Antibody variants against a C-type lectin domain-containing protein

The target, a C-type lectin domain-containing protein from Archelosauria (possibly a single domain of it): SLLCCAEGWRPFQESCYYFSDDQMTWDKSQQNCSGMGSKLVVINTEAEQFKHERNGVILYIGLRAQKVGQWRWADQTPYNESAAFWRPGEPSNKPAEMCVVMHQKAGLHNWNDVPCMTSSYWICETAAETI

The starting antibody Fv: VH: QVQLVQSGAEVKKPGASVKVSCKASGYAFIFRNIHWVRQAPGQGLEWMGRINPLTLETKYAPRLQDRVTMTRDTSTSTVYMELSSLRSEDTAVYYCARSMGGLGLAYWGQGTTVTVSS VL: DVVMTQSPLSLPVTLGQPASISCKSSQSVENQIGYNYLHWFQQRPGQSPRRLIYKASERASGVPDRFSGSGSGTDFTLKISRVEAEDVGVYYCMQDLQWPHTFGQGTRLEIK

The predicted pose of the binder on its target:
Amino acid sequence: SLLCCAEGWRPFQESCYYFSDDQMTWDKSQQNCSGMGSKLVVINTEAEQFKHERNGVILYIGLRAQKVGQWRWADQTPYNESAAFWRPGEPSNKPAEMCVVMHQKAGLHNWNDVPCMTSSYWICETAAETI
Amino acid sequence: QVQLVQSGAEVKKPGASVKVSCKASGYAFIFRNIHWVRQAPGQGLEWMGRINPLTLETKYAPRLQDRVTMTRDTSTSTVYMELSSLRSEDTAVYYCARSMGGLGLAYWGQGTTVTVSS
Amino acid sequence: DVVMTQSPLSLPVTLGQPASISCKSSQSVENQIGYNYLHWFQQRPGQSPRRLIYKASERASGVPDRFSGSGSGTDFTLKISRVEAEDVGVYYCMQDLQWPHTFGQGTRLEIK
């Protein structure tokens, strides 16, 4: 079967990804993704983590805390710490740092918790369509 | 690979409008913003604005906001910049350039000379 | 608007000697995570601008390693370790953190 993405979305496996060209807060990023029928990216595998754009900027992903240390994906996927890609010593779990960015250039383990008001690029994800 | 090809030179009278095209190739057109930058003779670079080809959101330099309009046509992978109510100080080379998400303007068109004279 | 101020505006340099260009911004162009949205462009006579350095210190593809960038916040420097004849042109810094995006006024590099 063929898996297809809308124009401007990049296919990978069974998903389509949109890489922003503007910076926003986490909430505004999620709103933009929702307006395109998608959600901020959920990273489930090493292959998916490795696929994202490598342009040397920070990128919001769909991981957010409801309470300090209680991480939850934007699409309700259960958070699995053993499948996470935190930088060494992260998450810091500071009370003001409830959102997650990827730091490109730091290799595979590049997640960092940051304030949700941080201005950052972001990645949206939606399912690819079968035709 | 990535290529931005602009329309040809224009000569206009004061008060007229000009519409410059920028045809993109070599990448997925709607993934990256297109910016417009102009350069008056012997002068530096002035950022005019940008368009997001996916969402059609625009941002314009405040000095030009009331006279500039940017549009796009996805079927031809082309962005347009229209500048109205032309004045002699609008004489410049107009460049389109492609954004790379916080990495500046990586790819530039060849430039379009617009001359405004009576 | 963030004002970008370059110095010097004219830079005569002897072939083979180093050159240094300063760019100062009226506001920080560093984001909350420490990334600087400051880029350097070269415009050779009669040509379109070409990106040299992005994010203050990263060389663009195809740019010789004699070009380097440094600085953070509001103070940035472009250096050419050994000027060659092909380096003649005007150099611009640009910030793209704040709207509107803004350029420095340019530094004309000439061989004396």
């Amino acid at each position: 079967s063929l898996l297809c993405c809308a124009e401007g979305w990049r296919p990978f496996q069974e998903s389509c990804y949109y890489f922003s060209d503007d910076q926003m807060t986490w909430d505004k990023s999620q709103q933009n993704c929702s307006g395109m029928g998608s959600k901020l990216v959920v990273i489930n595998t090493e292959a998916e983590q490795f696929k994202h754009e490598r342009n040397g900027v920070i990128l919001y992903i769909g991981l957010r805390a409801q309470k300090v240390g209680q991480w939850r994906w934007a699409d309700q996927t259960p958070y699995n710490e053993s499948a996470a890609f935190w930088r060494p010593g992260e998450p810091s779990n500071k009370p003001a740092e409830m959102c997650v960015v990827m730091h490109q250039k730091a290799g595979l383990h590049n997640w960092n918790d940051v304030p949700c008001m941080t201005s950052s690029y972001w990645i949206c994800e939606t399912a690819a369509e079968t035709i | 690979q990535v290529q931005l090809v602009q329309s040809g030179a224009e000569v206009k009278k004061p008060g007229a409008s000009v519409k410059v095209s920028c045809k993109a190739s070599g990448y997925a057109f709607i993934f990256r913003n297109i910016h417009w930058v102009r350069q008056a003779p012997g002068q530096g670079l002035e950022w005019m604005g940008r368009i997001n080809p996916l969402t059609l959101e625009t941002k314009y330099a405040p000095r030009l906001q009331d006279r500039v309009t940017m549009t796009r046509d996805t079927s031809t992978s082309t962005v347009y910049m229209e500048l109205s109510s032309l004045r002699s100080e609008d004489t410049a080379v107009y460049y389109c350039a492609r954004s790379m998400g916080g990495l500046g303007l990586a790819y530039w068109g060849q430039g379009t000379t617009v001359t405004v004279s009576s | 608007d963030v004002v970008m101020t370059q110095s010097p505006l004219s830079l005569p340099v002897t072939l083979g000697q180093p050159a240094s260009i300063s760019c100062k911004s009226s506001q920080s162009v560093e984001n909350q995570i420490g990334y600087n949205y400051l880029h350097w462009f070269q415009q050779r006579p009669g040509q379109s601008p070409r990106r040299l350095i992005y994010k203050a210190s990263e060389r663009a593809s195809g740019v010789p390693d004699r070009f380097s960038g440094s600085g953070s916040g509001t103070d940035f420097t472009l250096k050419i370790s050994r000027v060659e004849a092909e380096d003649v042109g005007v150099y611009y810094c640009m910030q793209d953190l704040q709207w509107p995006h803004t350029f420095g006024q340019g530094t004309r590099l000439e061989i004396k």

The site centred on an acidic target loop bearing Asp21 and Asp22, which the heavy chain surrounded. To one side lay Trp9 and Tyr18, and to the other a largely nonpolar patch around Ile58, His103 and Val114, facing the light chain. Antibody residues are marked HC or LC and numbered sequentially along each chain, and unmarked residues belong to the target. All structures and outcomes were computed, with nothing measured at the bench. Each variant was compared with its parent, the best design up to that point.

The first variant combined two CDR-L1 swaps, LC Asn31Gln and LC Tyr35Phe. The asparagine had grazed Ile58, while the tyrosine lay against Val57 and Ile58 and hydrogen-bonded to His103. The variant was predicted to stick about as well as the parent, which was kept. The glutamine bonded to Gln23 and the Ser119 backbone and the phenylalanine stayed on the patch, but the His103 hydrogen bond and the packing of LC Ile33 were lost. Gains and losses may have cancelled.

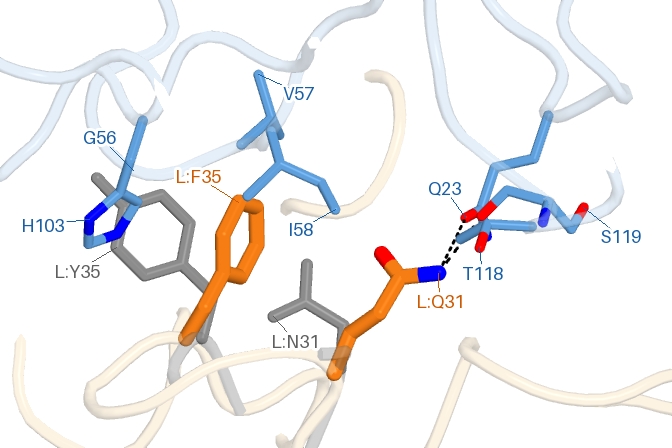
LC Asn31Gln and LC Tyr35Phe, with the old binder laid onto the new pose, old side chains gray, new ones orange, and target residues including Gln23, Ile58, His103 and Ser119 blue. Dashes in these pictures mark polar contacts in a single prediction; the text counts only contacts that most of the models share.

Next, HC Leu103Asp in CDR-H3 was paired with LC Tyr35Met, replacing a leucine that brushed Asn55 and Val57 along with that same tyrosine. Once these swaps were made, the modelled interaction was undermined, and no reliable pose emerged. Either losing the ring or putting a charge near Val57 could have been responsible.

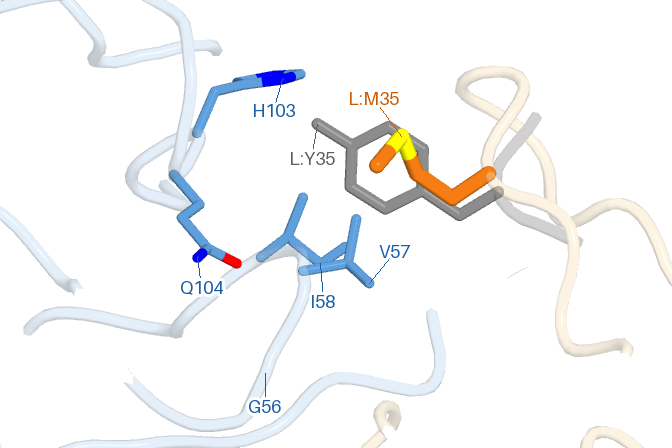
LC Tyr35Met with target Gly56, Val57, Ile58, His103 and Gln104.

HC Phe31His changed a CDR-H1 ring that rested on Gly8, Trp9, Arg10 and Tyr18. Predicted binding went down against the parent. The variant could not be placed with confidence, but a smaller, more polar ring probably suited this aromatic surface less well.

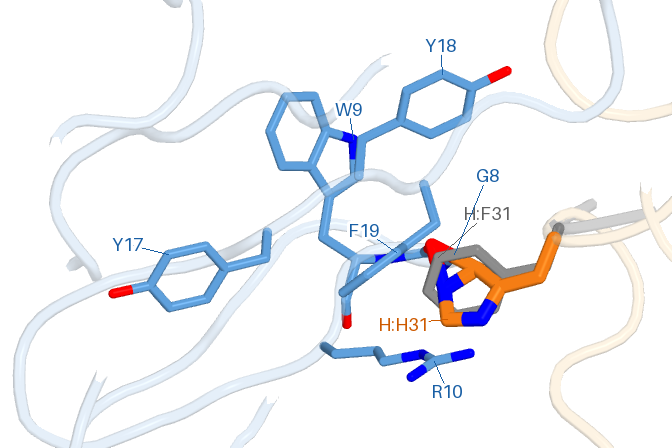
HC Phe31His with target Gly8, Trp9, Arg10 and Tyr18.

HC Gly102Lys added a long, charged side chain where the CDR-H3 backbone hydrogen-bonded to Tyr121. The antibody bearing it was predicted to stick worse than the parent. Its pose was uncertain, so crowding or a changed loop shape could only be suspected.

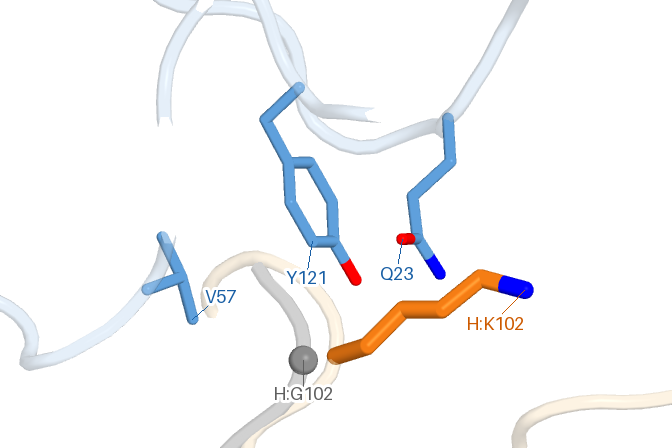
HC Gly102Lys, laid onto the parent's pose, with target Gln23, Val57 and Tyr121.

HC Asn33Arg replaced a CDR-H1 residue that hydrogen-bonded to Asp21 and Asp22. With this swap, the computed interaction weakened, leaving no dependable pose. Although its charge complemented the acidic loop, arginine may have been too long to reproduce the asparagine's close bonding.

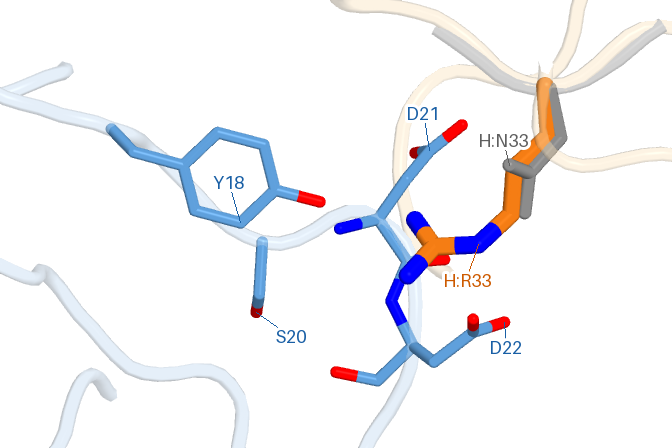
HC Asn33Arg, laid onto the parent's pose, with target Tyr18, Ser20, Asp21 and Asp22.

LC Ile33Phe enlarged the CDR-L1 side chain sitting on Ile58, His103 and Val114. Predicted binding went up, and this variant became the parent. The ring touched the same residues, while LC Tyr37 lost its packing against Tyr121. A broad aromatic face probably covered the patch more fully than the branched isoleucine had.

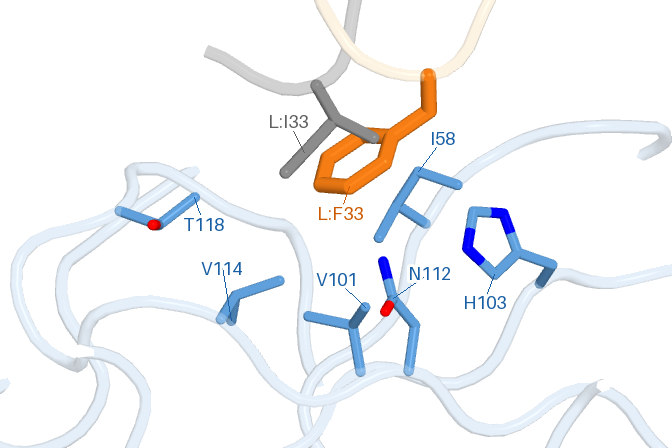
LC Ile33Phe with target Ile58, His103, Val114 and Thr118.

HC Asn52Arg and HC Gly101Trp came together. The CDR-H2 asparagine had hydrogen-bonded to Asp22, and the CDR-H3 glycine's backbone to Asp21. This antibody was expected to stick far worse than the parent. No trustworthy pose was found. Added bulk may have disrupted the bonding around the acidic loop, though neither swap could be blamed alone.

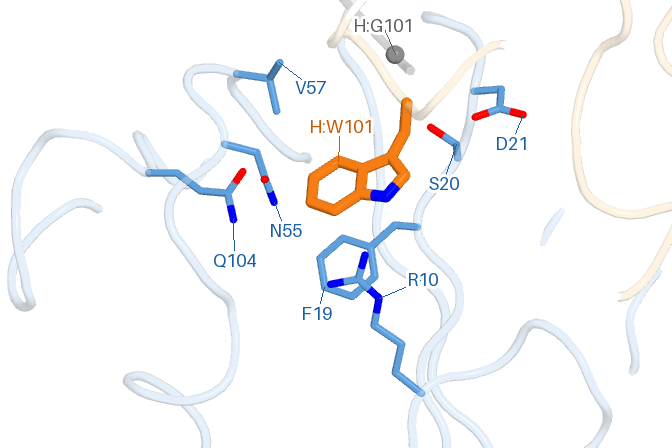
HC Gly101Trp with target residues including Arg10, Phe19, Ser20 and Asp21.

HC Ile30Arg altered a CDR-H1 residue with no lasting hold on the target. After the swap, the modelled interaction was essentially preserved, and the parent stayed. The arginine found no steady partner either, which suggested that this position lay outside the working interface.

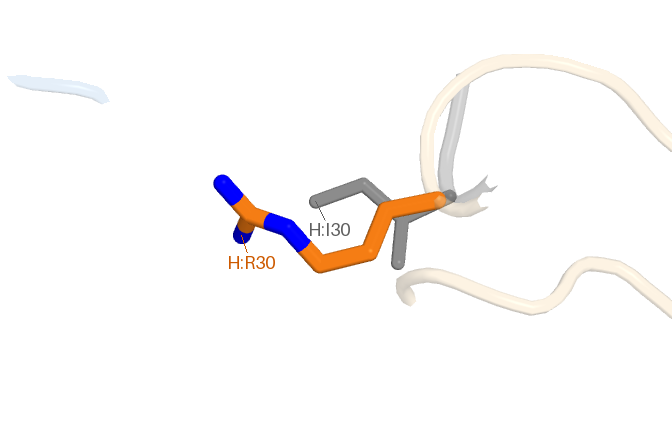
HC Ile30Arg, with no target residue near enough to draw.

LC Phe33Thr exchanged the ring on Ile58, His103 and Val114 for a small, polar side chain. Predicted binding fell below the parent's. There was no firm pose to inspect, but the result fitted a preference for a large nonpolar surface here.

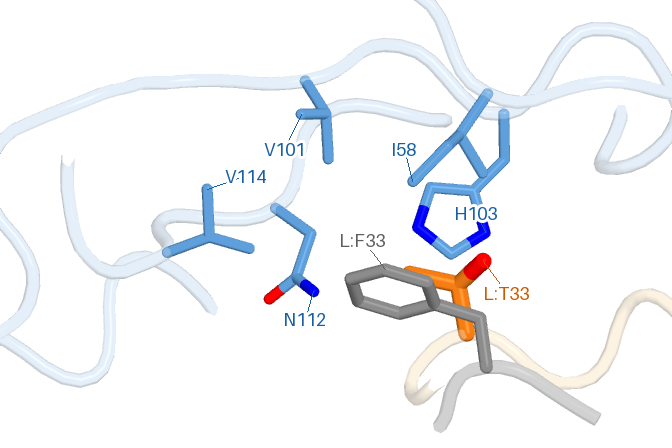
LC Phe33Thr with target Ile58, Val101, His103, Asn112 and Val114.

HC Ala28Arg replaced a CDR-H1 alanine that lay against Glu7. The variant was predicted to hold the target less well than the parent, and its placement was unresolved. A salt bridge was chemically plausible, but there may have been too little room for arginine.

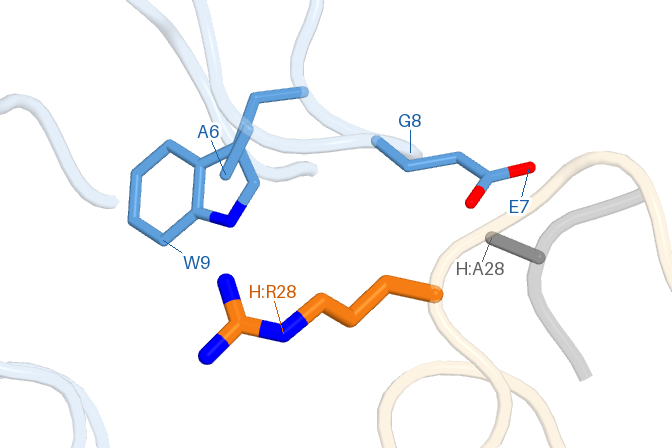
HC Ala28Arg with target Ala6, Glu7, Gly8 and Trp9.

HC Met100Asp changed a CDR-H3 methionine that only skimmed Asp21 and Arg54. Once it was made, the computed interaction was strengthened, and the swap was carried forward. The aspartate formed a salt bridge and a backbone hydrogen bond with target Arg54, and LC Tyr37 regained a hydrogen bond to Gln23. Turning a loose contact into a charge pair was the likely benefit.

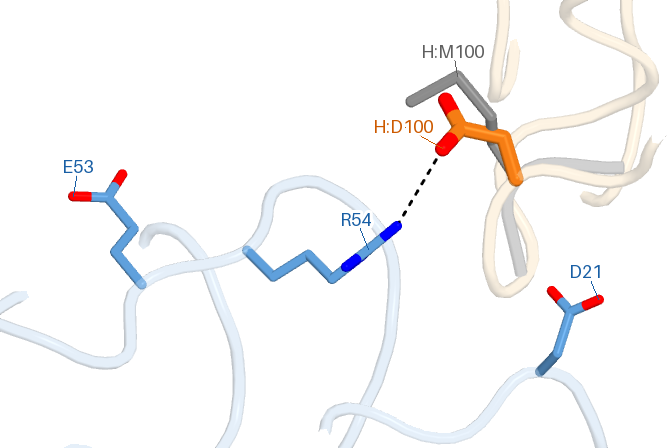
HC Met100Asp with target Asp21, Glu53 and Arg54.

HC Gly101Glu put another acid next door, where the glycine backbone bonded to Asp21. Predicted binding dropped far below the new parent's. Without a credible pose, the contacts offered no explanation.

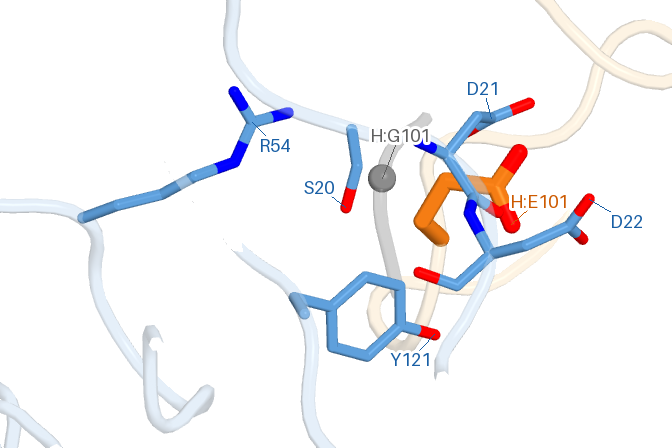
HC Gly101Glu, laid onto the parent's pose, with target Asp21, Asp22, Arg54 and Tyr121.

HC Leu54Arg replaced a CDR-H2 leucine that had touched Tyr18 and Met36 at the start but had no steady contact in the current parent. The antibody bearing it was predicted to stick better and became the parent. The arginine hydrogen-bonded to Asn32 and lay against Met36, both on a target helix, and HC Asn33 recovered a bond to the Asp21 backbone. Arginine's length probably let it offer both a nonpolar stem and a polar tip to the helix.

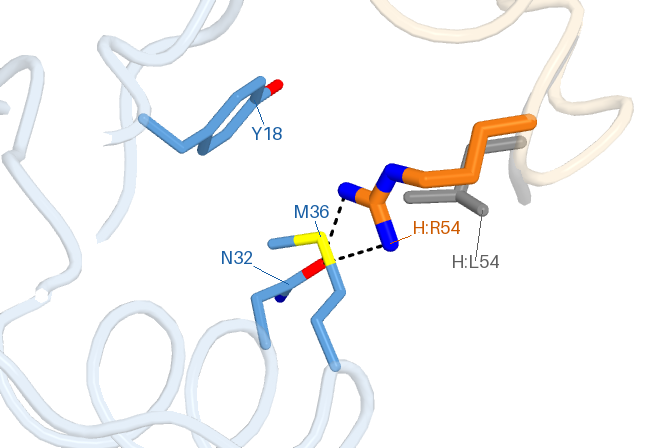
HC Leu54Arg with target Tyr18, Asn32 and Met36.

HC Asn33Tyr returned to the asparagine that bonded to Asp21 and Asp22. With tyrosine there, the modelled interaction was severely undermined. The new residue still bonded to both aspartates, and HC Arg32 gained a salt bridge to Asp21, but the bond to the Asp21 backbone disappeared, as did the one from HC Asn52 to Asp22. As with arginine, a larger side chain seemed to disturb a closely fitted network.

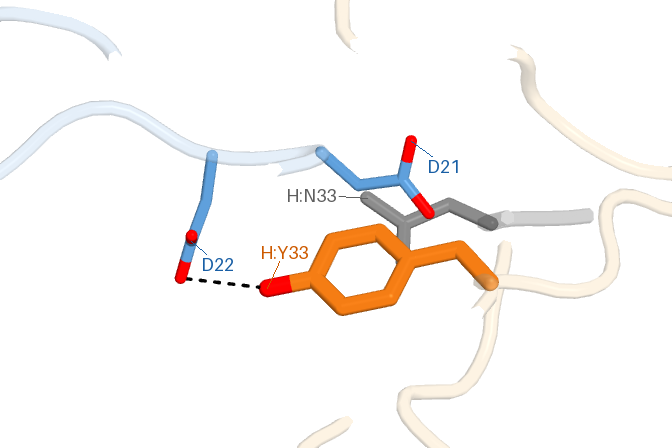
HC Asn33Tyr with target Asp21 and Asp22.

HC Gly101Glu was then made again, now in the parent carrying HC Arg54, where the glycine still bonded to Asp21. Predicted binding was about flat, and the swap was not kept. The glutamate retained the backbone bond, formed salt bridges with target Arg10 and Arg54, and touched Phe19. Elsewhere HC Phe31 and HC Arg32 gained contacts while HC Asn33 and LC Tyr35 lost some. Glutamate could evidently fit here, though the contacts did not explain why one swap in the parent changed the outcome so much.

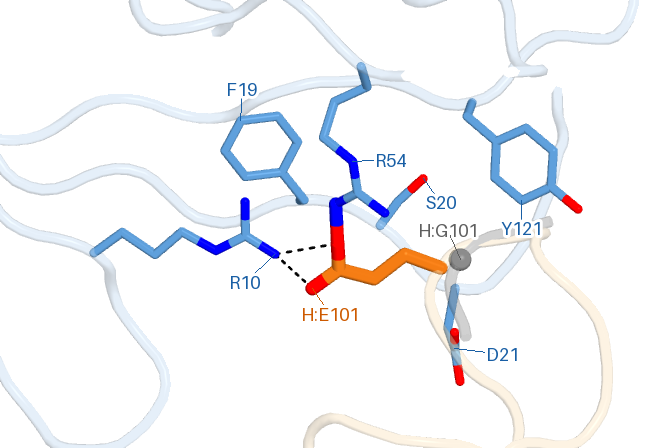
HC Gly101Glu with target Arg10, Phe19, Asp21 and Arg54.

HC Arg50Lys shortened the CDR-H2 residue that formed a salt bridge with Asp22. The variant was expected to stick about as well as the parent, which was retained. Lysine hardly reached Asp22 and HC Asn33 lost part of its hold on Asp21, but HC Glu57 no longer sat close to Asp22. Relief of that repulsion may have offset the losses.

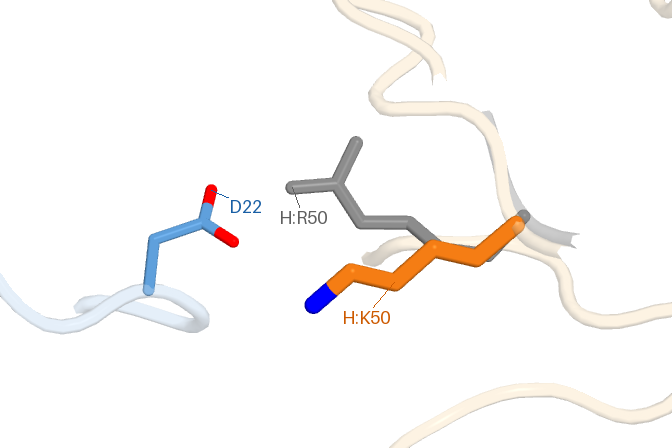
HC Arg50Lys with target Asp22.

HC Ala28Gly was combined with LC Glu58Phe in CDR-L2. The alanine had rested on Glu7, and the glutamate had made only glancing contact with Asn55. Once both swaps were made, the predicted interaction was strengthened, and both were kept. The phenylalanine spread over Asn55, Gly56 and Gln104, while the glycine merely brushed Glu7 and Gly8. HC Leu103 settled against target Arg54, and HC Asn33 lost its bond to the Asp21 backbone. The new aromatic packing was a plausible contributor, but neither swap was tested alone.

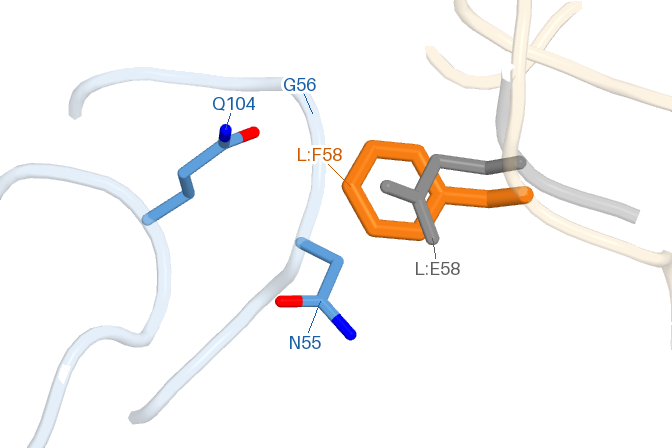
LC Glu58Phe with target Asn55, Gly56 and Gln104.

That variant was the best overall, carrying HC Ala28Gly, HC Leu54Arg, HC Met100Asp, LC Ile33Phe and LC Glu58Phe. Its interface was confidently modelled, and it was predicted to bind far better than the starting design.

Its sequence: VH: QVQLVQSGAEVKKPGASVKVSCKASGYGFIFRNIHWVRQAPGQGLEWMGRINPRTLETKYAPRLQDRVTMTRDTSTSTVYMELSSLRSEDTAVYYCARSDGGLGLAYWGQGTTVTVSS VL: DVVMTQSPLSLPVTLGQPASISCKSSQSVENQFGYNYLHWFQQRPGQSPRRLIYKASFRASGVPDRFSGSGSGTDFTLKISRVEAEDVGVYYCMQDLQWPHTFGQGTRLEIK

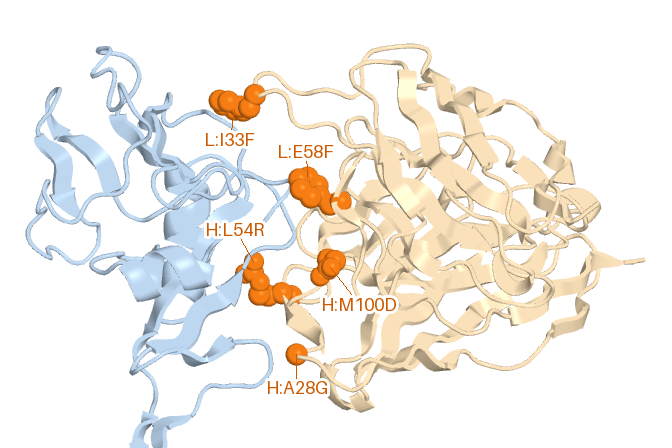
The whole final complex, with the target pale blue, the antibody pale orange and the side chains that differ from the start as orange spheres.

Taken together, the predictions favored a compact polar centre with aromatic packing on either side. Target Asp21 and Asp22 were held by HC Asn33, HC Asn52, HC Ser99 and the backbone of HC Gly101, with either arginine or lysine acceptable at HC 50. Nearby, the preferred residues were an aspartate at HC 100 to pair with target Arg54, and an arginine at HC 54 to reach Asn32 and Met36. On the flanks, phenylalanine suited HC 31, against Trp9 and Tyr18, and LC 33, against Ile58, His103 and Val114. Rings at LC 35 and LC 58 and glycine at HC 28 also belonged to the best design, though they were examined only in paired swaps.

The predictions argued against smaller, more polar residues at HC 31 and LC 33, and against bulky ones at HC 28, HC 33 and HC 102, even where the charge looked complementary. Glycine remained the safest choice at HC 101, where glutamate was tolerated in one parent and very costly in another.